# A nanobody against a high-potential iron-sulfur protein

The starting design was a 118-residue nanobody (VHH) set against a high-potential iron-sulfur protein from Pseudomonadota, whose sequence here may represent just one domain. Structures and outcomes alike came from computer prediction, not measurement, and real binding may differ.

Target sequence: MVSRRNFVKLAAVSASVPLLGQVSLSASAAEKVPADDPAALSLKYVEVASDATRTDKGGVAGADQICGNCRFYADSDTPDWGGCVLFQNRLVAKGGWCVGWVPAT

Starting nanobody: EVQLQESGGGLVQAGGSLRLSCAASGSPFSITIYGWYRQAPGKQREVVAVILSDGTANYVDSVKGRFTISRDNAKNTVYLQMNSLKPEDTAVYYCNVVELEGEDPDEWGKGTLVTVSS

A model of the two together, with the target as the first chain:
């Protein structure tokens, strides 16, 4: 005899997979911004700032501009790499640069 | 040139909500990053959230999940929805832009004060 609980059990199993965020949990771990990342290409991000043509901005000479003194940069536990809010807090090289650069202060 | 005006600050109890507005006037924004920033007493101004021209929104970890940045291109306005507010969120809030193909504004606005009481 099939009981009323058997129907609820089947429905509960279907509803037990709110996987909306669980796969995302693994994918949200911090990573270095890859060179072919669409945002990196759009913002012309380079891991070595001297590879870019940098013009003076915000009272800072182009040659002195790096991710490490950018408004959007935050130090990380990875030496010489830090999170950048323009790249979803993914890691950028501290000595890198992009066209979104603005002085920290 | 672009001019920015912040509004919507006030006094709110912890756990409460506020919505800040940043009205932009002058030139249209075609390639612009909007940012919300805050400066607590005795501290440096820090970025809180950014929204890119394609609508992508990014947040610093301390506000992620509580704050939402959005833009209304028809009104040239950027918003910061602040939920689950904490006393640590007390600061003067500023908006600013990064022009990727133009000149940034020279100066910050007056900001809007947010006070979160316990």
């Amino acid at each position: 005899m099939v009981s009323r609980r058997n129907f609820v059990k089947l429905a509960a199993v279907s509803a037990s997979v709110p996987l909306l965020g669980q796969v995302s949990l693994s994918a949200s771990a911090a990573e270095k911004v890859p060179a072919d990342d669409p945002a990196a290409l759009s913002l012309k991000y380079v891991e070595v700032a001297s590879d870019a043509t940098r013009t003076d901005k915000g009272g800072v000479a182009g040659a002195d501009q790096i991710c490490g003194n950018c408004r959007f940069y935050a130090d990380s536990d990875t030496p010489d790499w830090g999170g950048c809010v323009l790249f979803q807090n993914r890691l950028v090289a501290k000595g890198g640069w992009c066209v979104g650069w603005v002085p920290a202060t | 040139e672009v001019q920015l005006q912040e509004s919507g600050g006030g006094l709110v109890q912890a756990g409460g909500s506020l919505r800040l507005s940043c009205a932009a006037s002058g030139s249209p924004f075609s390639i612009t990053i909007y940012g919300w920033y805050r400066q607590a007493p005795g501290k440096q101004r820090e970025v809180v959230a950014v929204i890119l021209s394609d609508g992508t929104a990014n947040y610093v970890d301390s506000v992620k999940g509580r704050f939402t940045i959005s833009r209304d291109n028809a009104k040239n306005t950027v918003y910061l929805q602040m939920n689950s507010l904490k006393p640590e969120d007390t600061a003067v809030y500023y908006c600013n832009v990064v022009e990727l193909e133009g000149e940034d504004p020279d100066e910050w606005g007056k900001g809007t004060l947010v006070t979160v009481s316990s």

Residues are numbered sequentially along each chain, without an antibody numbering scheme.

The nanobody met a largely loop-built surface. Its I33 (CDR1), V47 (framework) and V50 (CDR2) covered a hydrophobic patch formed by target F72, V85 and L86. Nearby, CDR2 residues N58 and Y59 hydrogen-bonded to target V85 and N89. Framework Y37 and W108 lay against target R71. In CDR3, V98 met target F72, G100 and V102, L100 reached target L43 and V99, and D104 formed a salt bridge with target K57.

Every mutation below was in the nanobody. Each trial was compared with the parent, the best design up to that point, which changed only after a beneficial result.

## CDR1 and CDR2 around target V85 and L86

Trial 1 combined I33Y and V50Y and was predicted to be strongly deleterious. In the parent both residues touched target L86, and V50 also met F72 and V85. The variant could not be placed reliably. Two tyrosines may have been too bulky for this patch, although neither was tested alone.

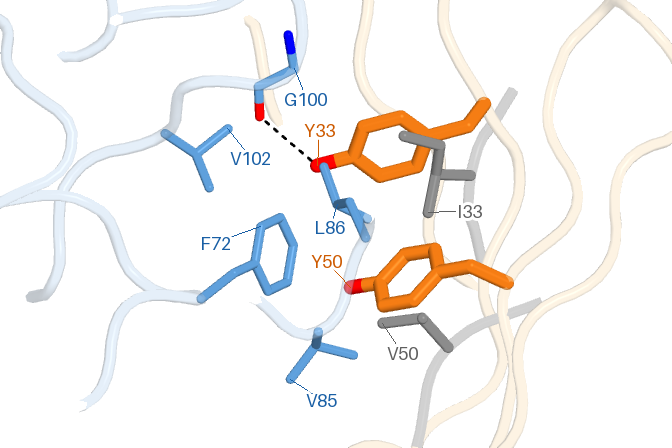
V50Y and I33Y near target F72, V85 and L86, with old side chains in gray, new ones in orange and target residues in blue. Each close-up shows one of several predicted models, with close polar atoms joined by dashes; the text follows the consensus of the predictions, so the two can differ.

In trial 2, L52H in CDR2 was predicted to be deleterious. Leucine had only grazed target L86, whereas histidine rested against it and hydrogen-bonded to its backbone. The added contacts did not explain the result, though partly burying a polar ring can cost more than a hydrogen bond repays.

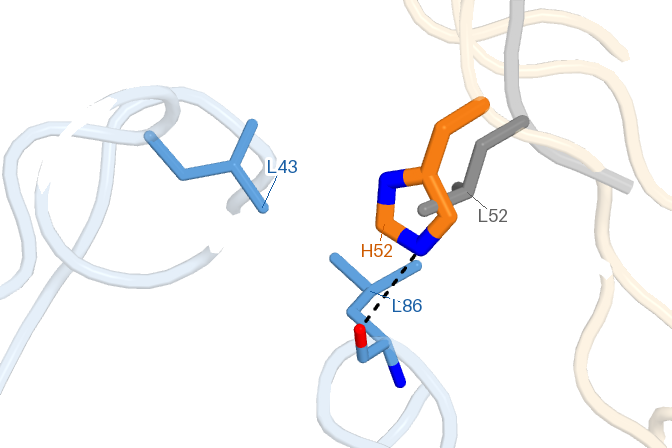
L52H beside target L43 and L86.

The pairing of I33L and N58T in trial 3 was predicted to be strongly deleterious. Previously, I33 had leaned on target L86, while N58 had bonded to the V85 backbone and touched Q88. No dependable complex emerged. Leucine branches differently from isoleucine and threonine has less reach than asparagine, so either could have spoiled the fit.

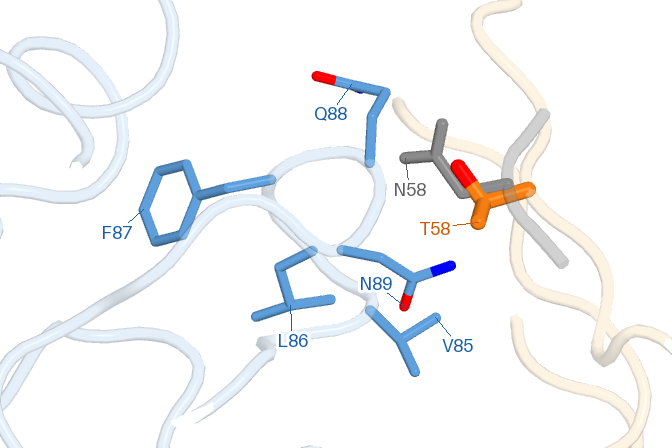
N58T with target V85 through N89.

Trial 4, Y59S with E103G in CDR3, was predicted to be beneficial. Serine kept the hydrogen bond to target N89, which used the nanobody's backbone. Glycine brushed target K57, where glutamate had made no lasting contact. Nanobody V60 and D61 gained contact with target V85 and N89, but the Y37 hydrogen bond to R71 and the D104 salt bridge to K57 disappeared. This mixed exchange singled out neither mutation, and both entered the parent.

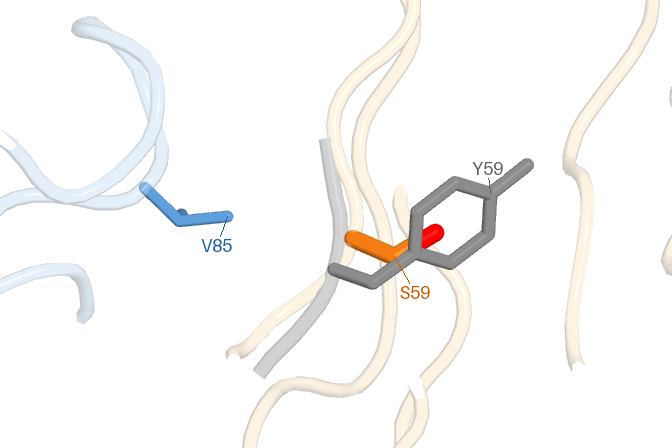
Y59S near target V85.

L52F, alone in trial 5, was also predicted to be beneficial. Phenylalanine turned a glancing touch on target L86 into real packing, although nanobody N58 lost a hydrogen bond to that residue's backbone. Together with the histidine result, this suggested that the site preferred a large, nonpolar ring. F52 was carried forward.

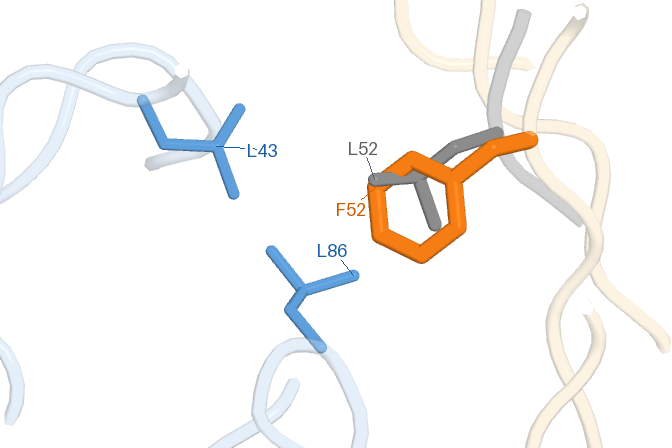
L52F beside target L43 and L86.

Trial 6 introduced A57T in CDR2 and was predicted to be deleterious. Neither side chain engaged the target, but nanobody D61 lost contact with target N89. Any effect was probably indirect, perhaps through the shape of CDR2.

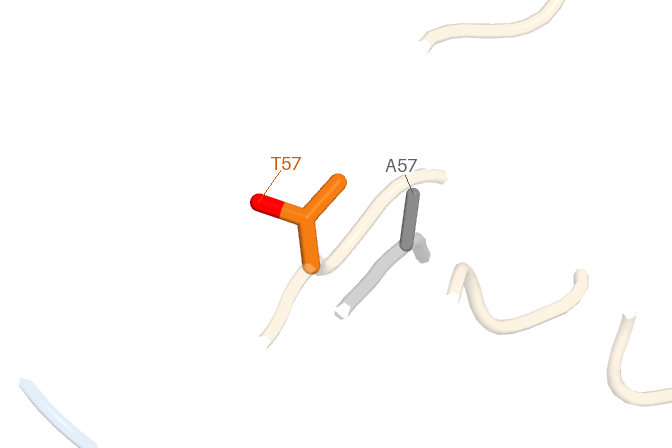
A57T, with no target residue close enough to draw.

## CDR3 and its neighbors at the interface

For N96Y, at the base of CDR3 in trial 7, the predicted effect was strongly deleterious. Asparagine had lightly touched target R71, and tyrosine instead lay against F72. Nanobody D106 gained a salt bridge to R71, while V47 lost target V85. The large ring may have wedged into the interface and disturbed the neighboring fit.

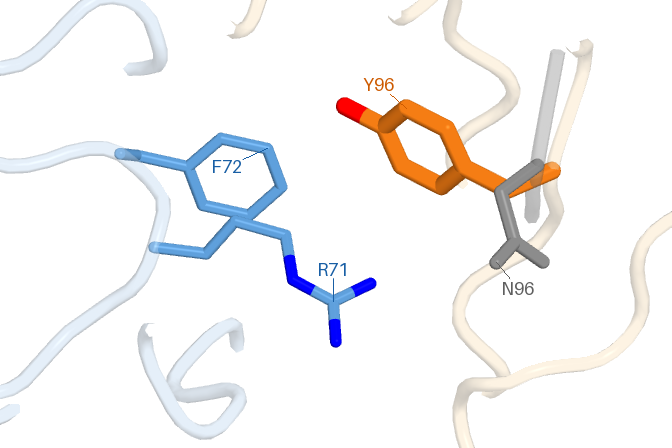
N96Y near target R71 and F72.

Trial 8 joined I33T with P105L in CDR3 and was predicted to be deleterious. Position 33 let go of target L86, and position 105 of target P103. Nanobody V50 and V98 also lost contact with target L86 and F72, respectively, while N96 bonded to R71 and L100 gained contacts with K57 and F72. A smaller, more polar residue at 33 plausibly loosened the hydrophobic patch, but the mutations were not separated.

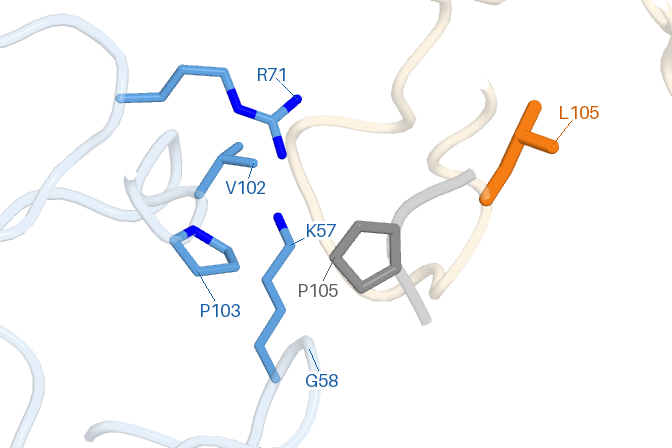
P105L near target K57, R71, V102 and P103.

Together, I33F, N58L and L100I were predicted to be strongly deleterious in trial 9. The original residues had contacted target L86, V85 and Q88, and L43, respectively, and the variant had no trustworthy placement. Leucine cannot make asparagine's side-chain hydrogen bond, but the reshaped hydrophobic residues could equally have been responsible.

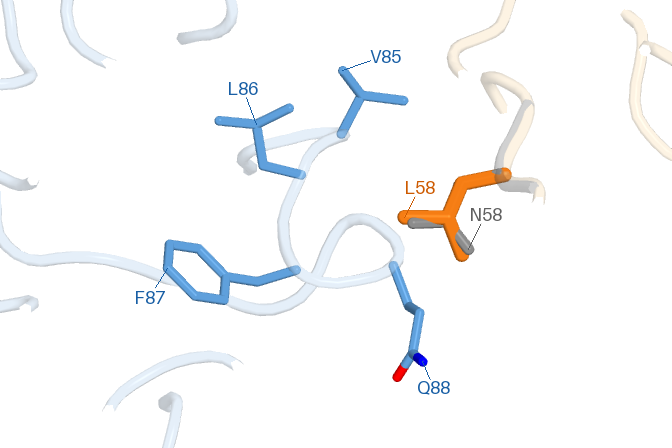
N58L near target V85 through Q88, with the variant laid onto the parent's pose.

In trial 10, the CDR3 mutation E101G was predicted to be deleterious. Neither residue held a persistent contact, so the interface offered no direct explanation. Glycine may have made the loop too flexible.

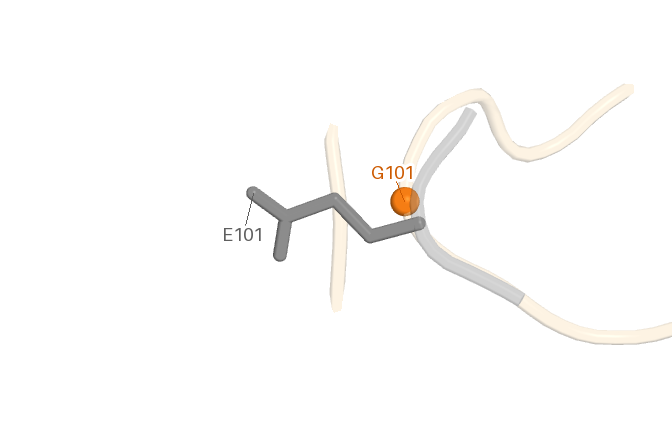
E101G, with no target residue near enough to show.

Trial 11 combined E101G with the reversion S59Y and was likewise predicted to be deleterious. Position 101 stayed clear of the target, and position 59 kept its backbone bond to target N89. Nanobody N58 regained its bond to target L86, while V60 and D61 lost their contacts. Because E101G had been unfavorable alone, the result could not be pinned on tyrosine.

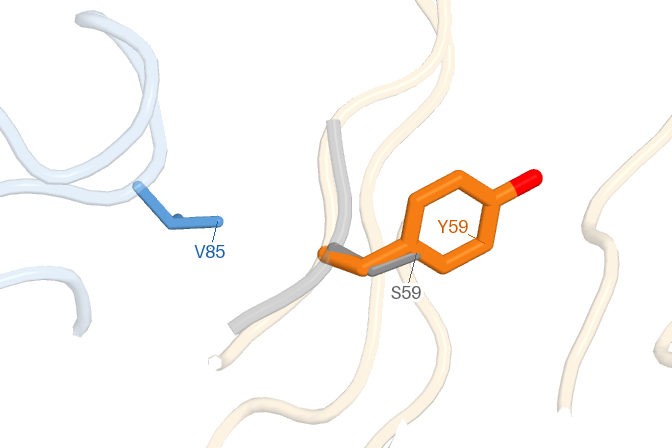
S59Y near target V85.

## The CDR loops between target L86 and R71

Trial 12 changed CDR2 with F52Y, N58M and S59R, a set predicted to be strongly deleterious. Tyrosine added contact with target L43 and a hydrogen bond to the L86 backbone, and arginine preserved the backbone bond to N89. Methionine touched target V85, L86 and Q88 but gave up asparagine's hydrogen bond. CDR3 gained bonds to target R71, while nanobody V50 lost target L86, and V60 and D61 disengaged. Losing the polar anchor at 58 was one plausible cause among several.

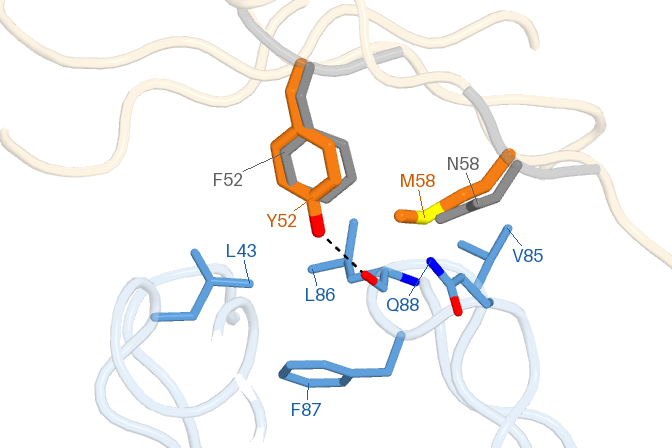
N58M and F52Y with target L43 and V85 through Q88.

The combination of I31P, S59Y and P105I in trial 13 was predicted to be beneficial. Position 31 in CDR1 remained away from the target, position 59 kept its bond to target N89, and isoleucine gave up proline's contact with target P103. Elsewhere, nanobody N58 bonded to the target L86 backbone, and N96 and D106 made a hydrogen bond and a salt bridge with R71. Nanobody V50 lost target L86, and V60 and D61 lost their contacts.

Moving prolines may have reshaped the loops favorably. However, similar R71 bonds had appeared in trial 12, so they alone did not ensure improvement. All three mutations passed into the parent.

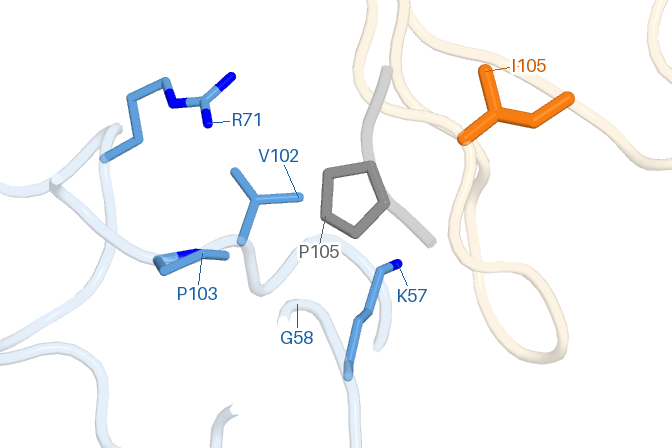
P105I near target K57, R71, V102 and P103.

With I33E, V50T and D106Y, trial 14 was predicted to be strongly deleterious. The parent's I33 and V50 had covered target L86, F72 and V85, and D106 had paired with R71. The variant's position on the target was unresolved. It brought charge and polarity to the hydrophobic patch while removing an acidic partner for arginine, and any of these could have mattered.

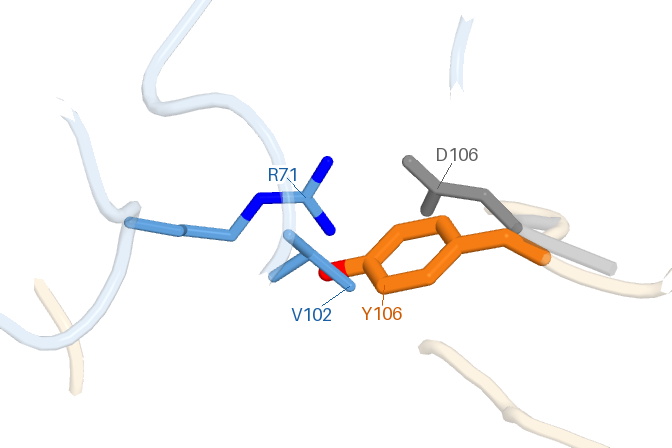
D106Y near target R71 and V102, with the variant laid onto the parent's pose.

## The CDR3 rim and the central patch

E101D was predicted to be neutral in trial 15. In this parent, glutamate formed a salt bridge with target K44 and lay against target V99. The shorter aspartate lost both contacts but kept a backbone-to-backbone hydrogen bond with V99, and nanobody G103 gained a bond to target K57. The salt bridge therefore seemed dispensable, and the parent retained E101.

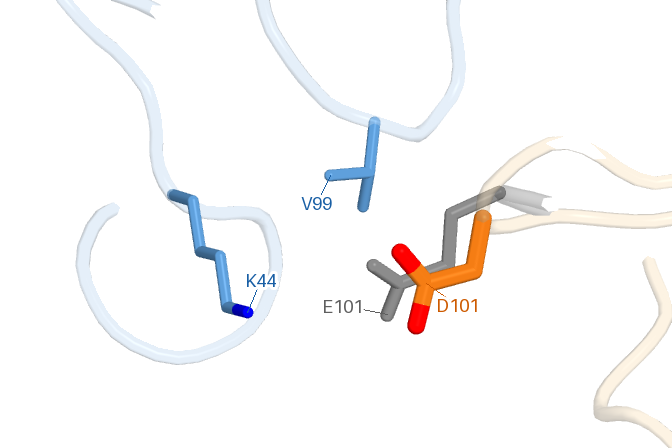
E101D near target K44 and V99.

Trial 16 brought together I33L, V50R and N58Q, with a predicted effect that was strongly deleterious. The nanobody shifted on the target, and position 33 moved from target L86 to F72. Arginine still met F72 and V85, but placed a charge against nonpolar side chains. Glutamine only skimmed V85 and Q88, without asparagine's bonds to the target backbone. Nanobody Y59 also lost target N89, and new hydrophobic contacts elsewhere apparently did not compensate.

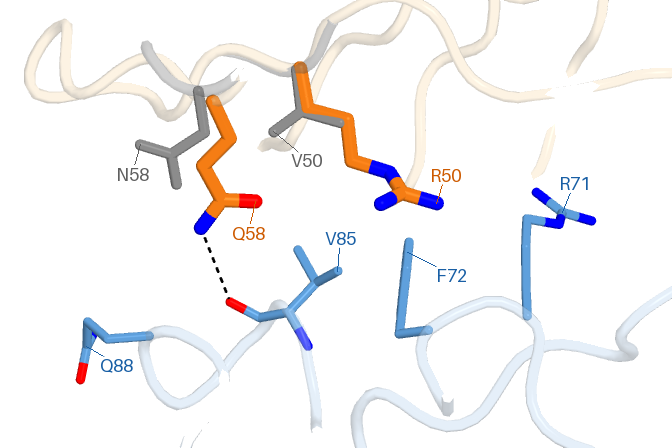
N58Q and V50R near target R71, F72, V85 and Q88, with the old binder laid onto the new pose.

In trial 17, the CDR3 mutations L100A, D104E and D106E were predicted to be strongly deleterious. Alanine no longer reached target L43, and E104 merely brushed K57 where aspartate had bonded to the target G58 backbone. E106 kept the salt bridge to R71, but nanobody N96 lost its bond there, and V50 traded target V85 for L86. Preserving charge was not enough, suggesting that side-chain length mattered somewhere in this set.

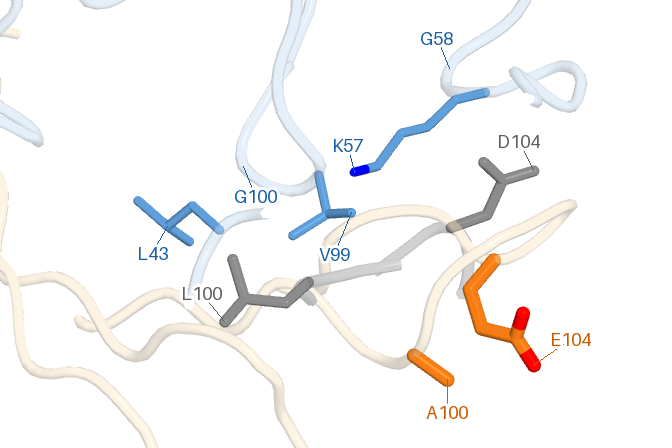
D104E and L100A near target L43, K57, G58 and V99.

## What the target wants from a binder

The best design came from trial 13 and differed from the start by I31P, L52F, E103G and P105I. Its interface was modelled with confidence, and it was predicted to be a large improvement.

Final nanobody: EVQLQESGGGLVQAGGSLRLSCAASGSPFSPTIYGWYRQAPGKQREVVAVIFSDGTANYVDSVKGRFTISRDNAKNTVYLQMNSLKPEDTAVYYCNVVELEGGDIDEWGKGTLVTVSS

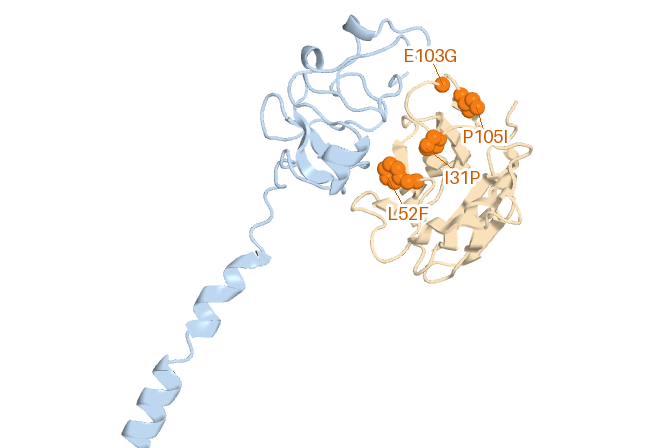
The final complex, with the target in pale blue, the nanobody in pale orange and side chains that differ from the start as orange spheres.

The predictions favored compact hydrophobic residues at nanobody positions 33, 47 and 50 over target F72, V85 and L86. They also favored phenylalanine at 52, against target L43 and L86, the only substitution shown to help on its own. Leucine at 100 added cover for target L43.

Around this patch, the favored design used short polar side chains: N58 for the target V85 and L86 backbone, N96 and D106 for R71, and D104 for the G58 backbone. Position 59 bonded to target N89 through its backbone and accepted serine or tyrosine. Position 101 tolerated either acidic residue.

The predictions argued against histidine at 52, threonine at 57, tyrosine at 96 and glycine at 101. Every variant that altered I33, V50, N58 or L100 also fared worse, though always with other mutations present. The favored course was to preserve those residues, keep charge off the hydrophobic patch and avoid treating added contacts as proof of a better fit.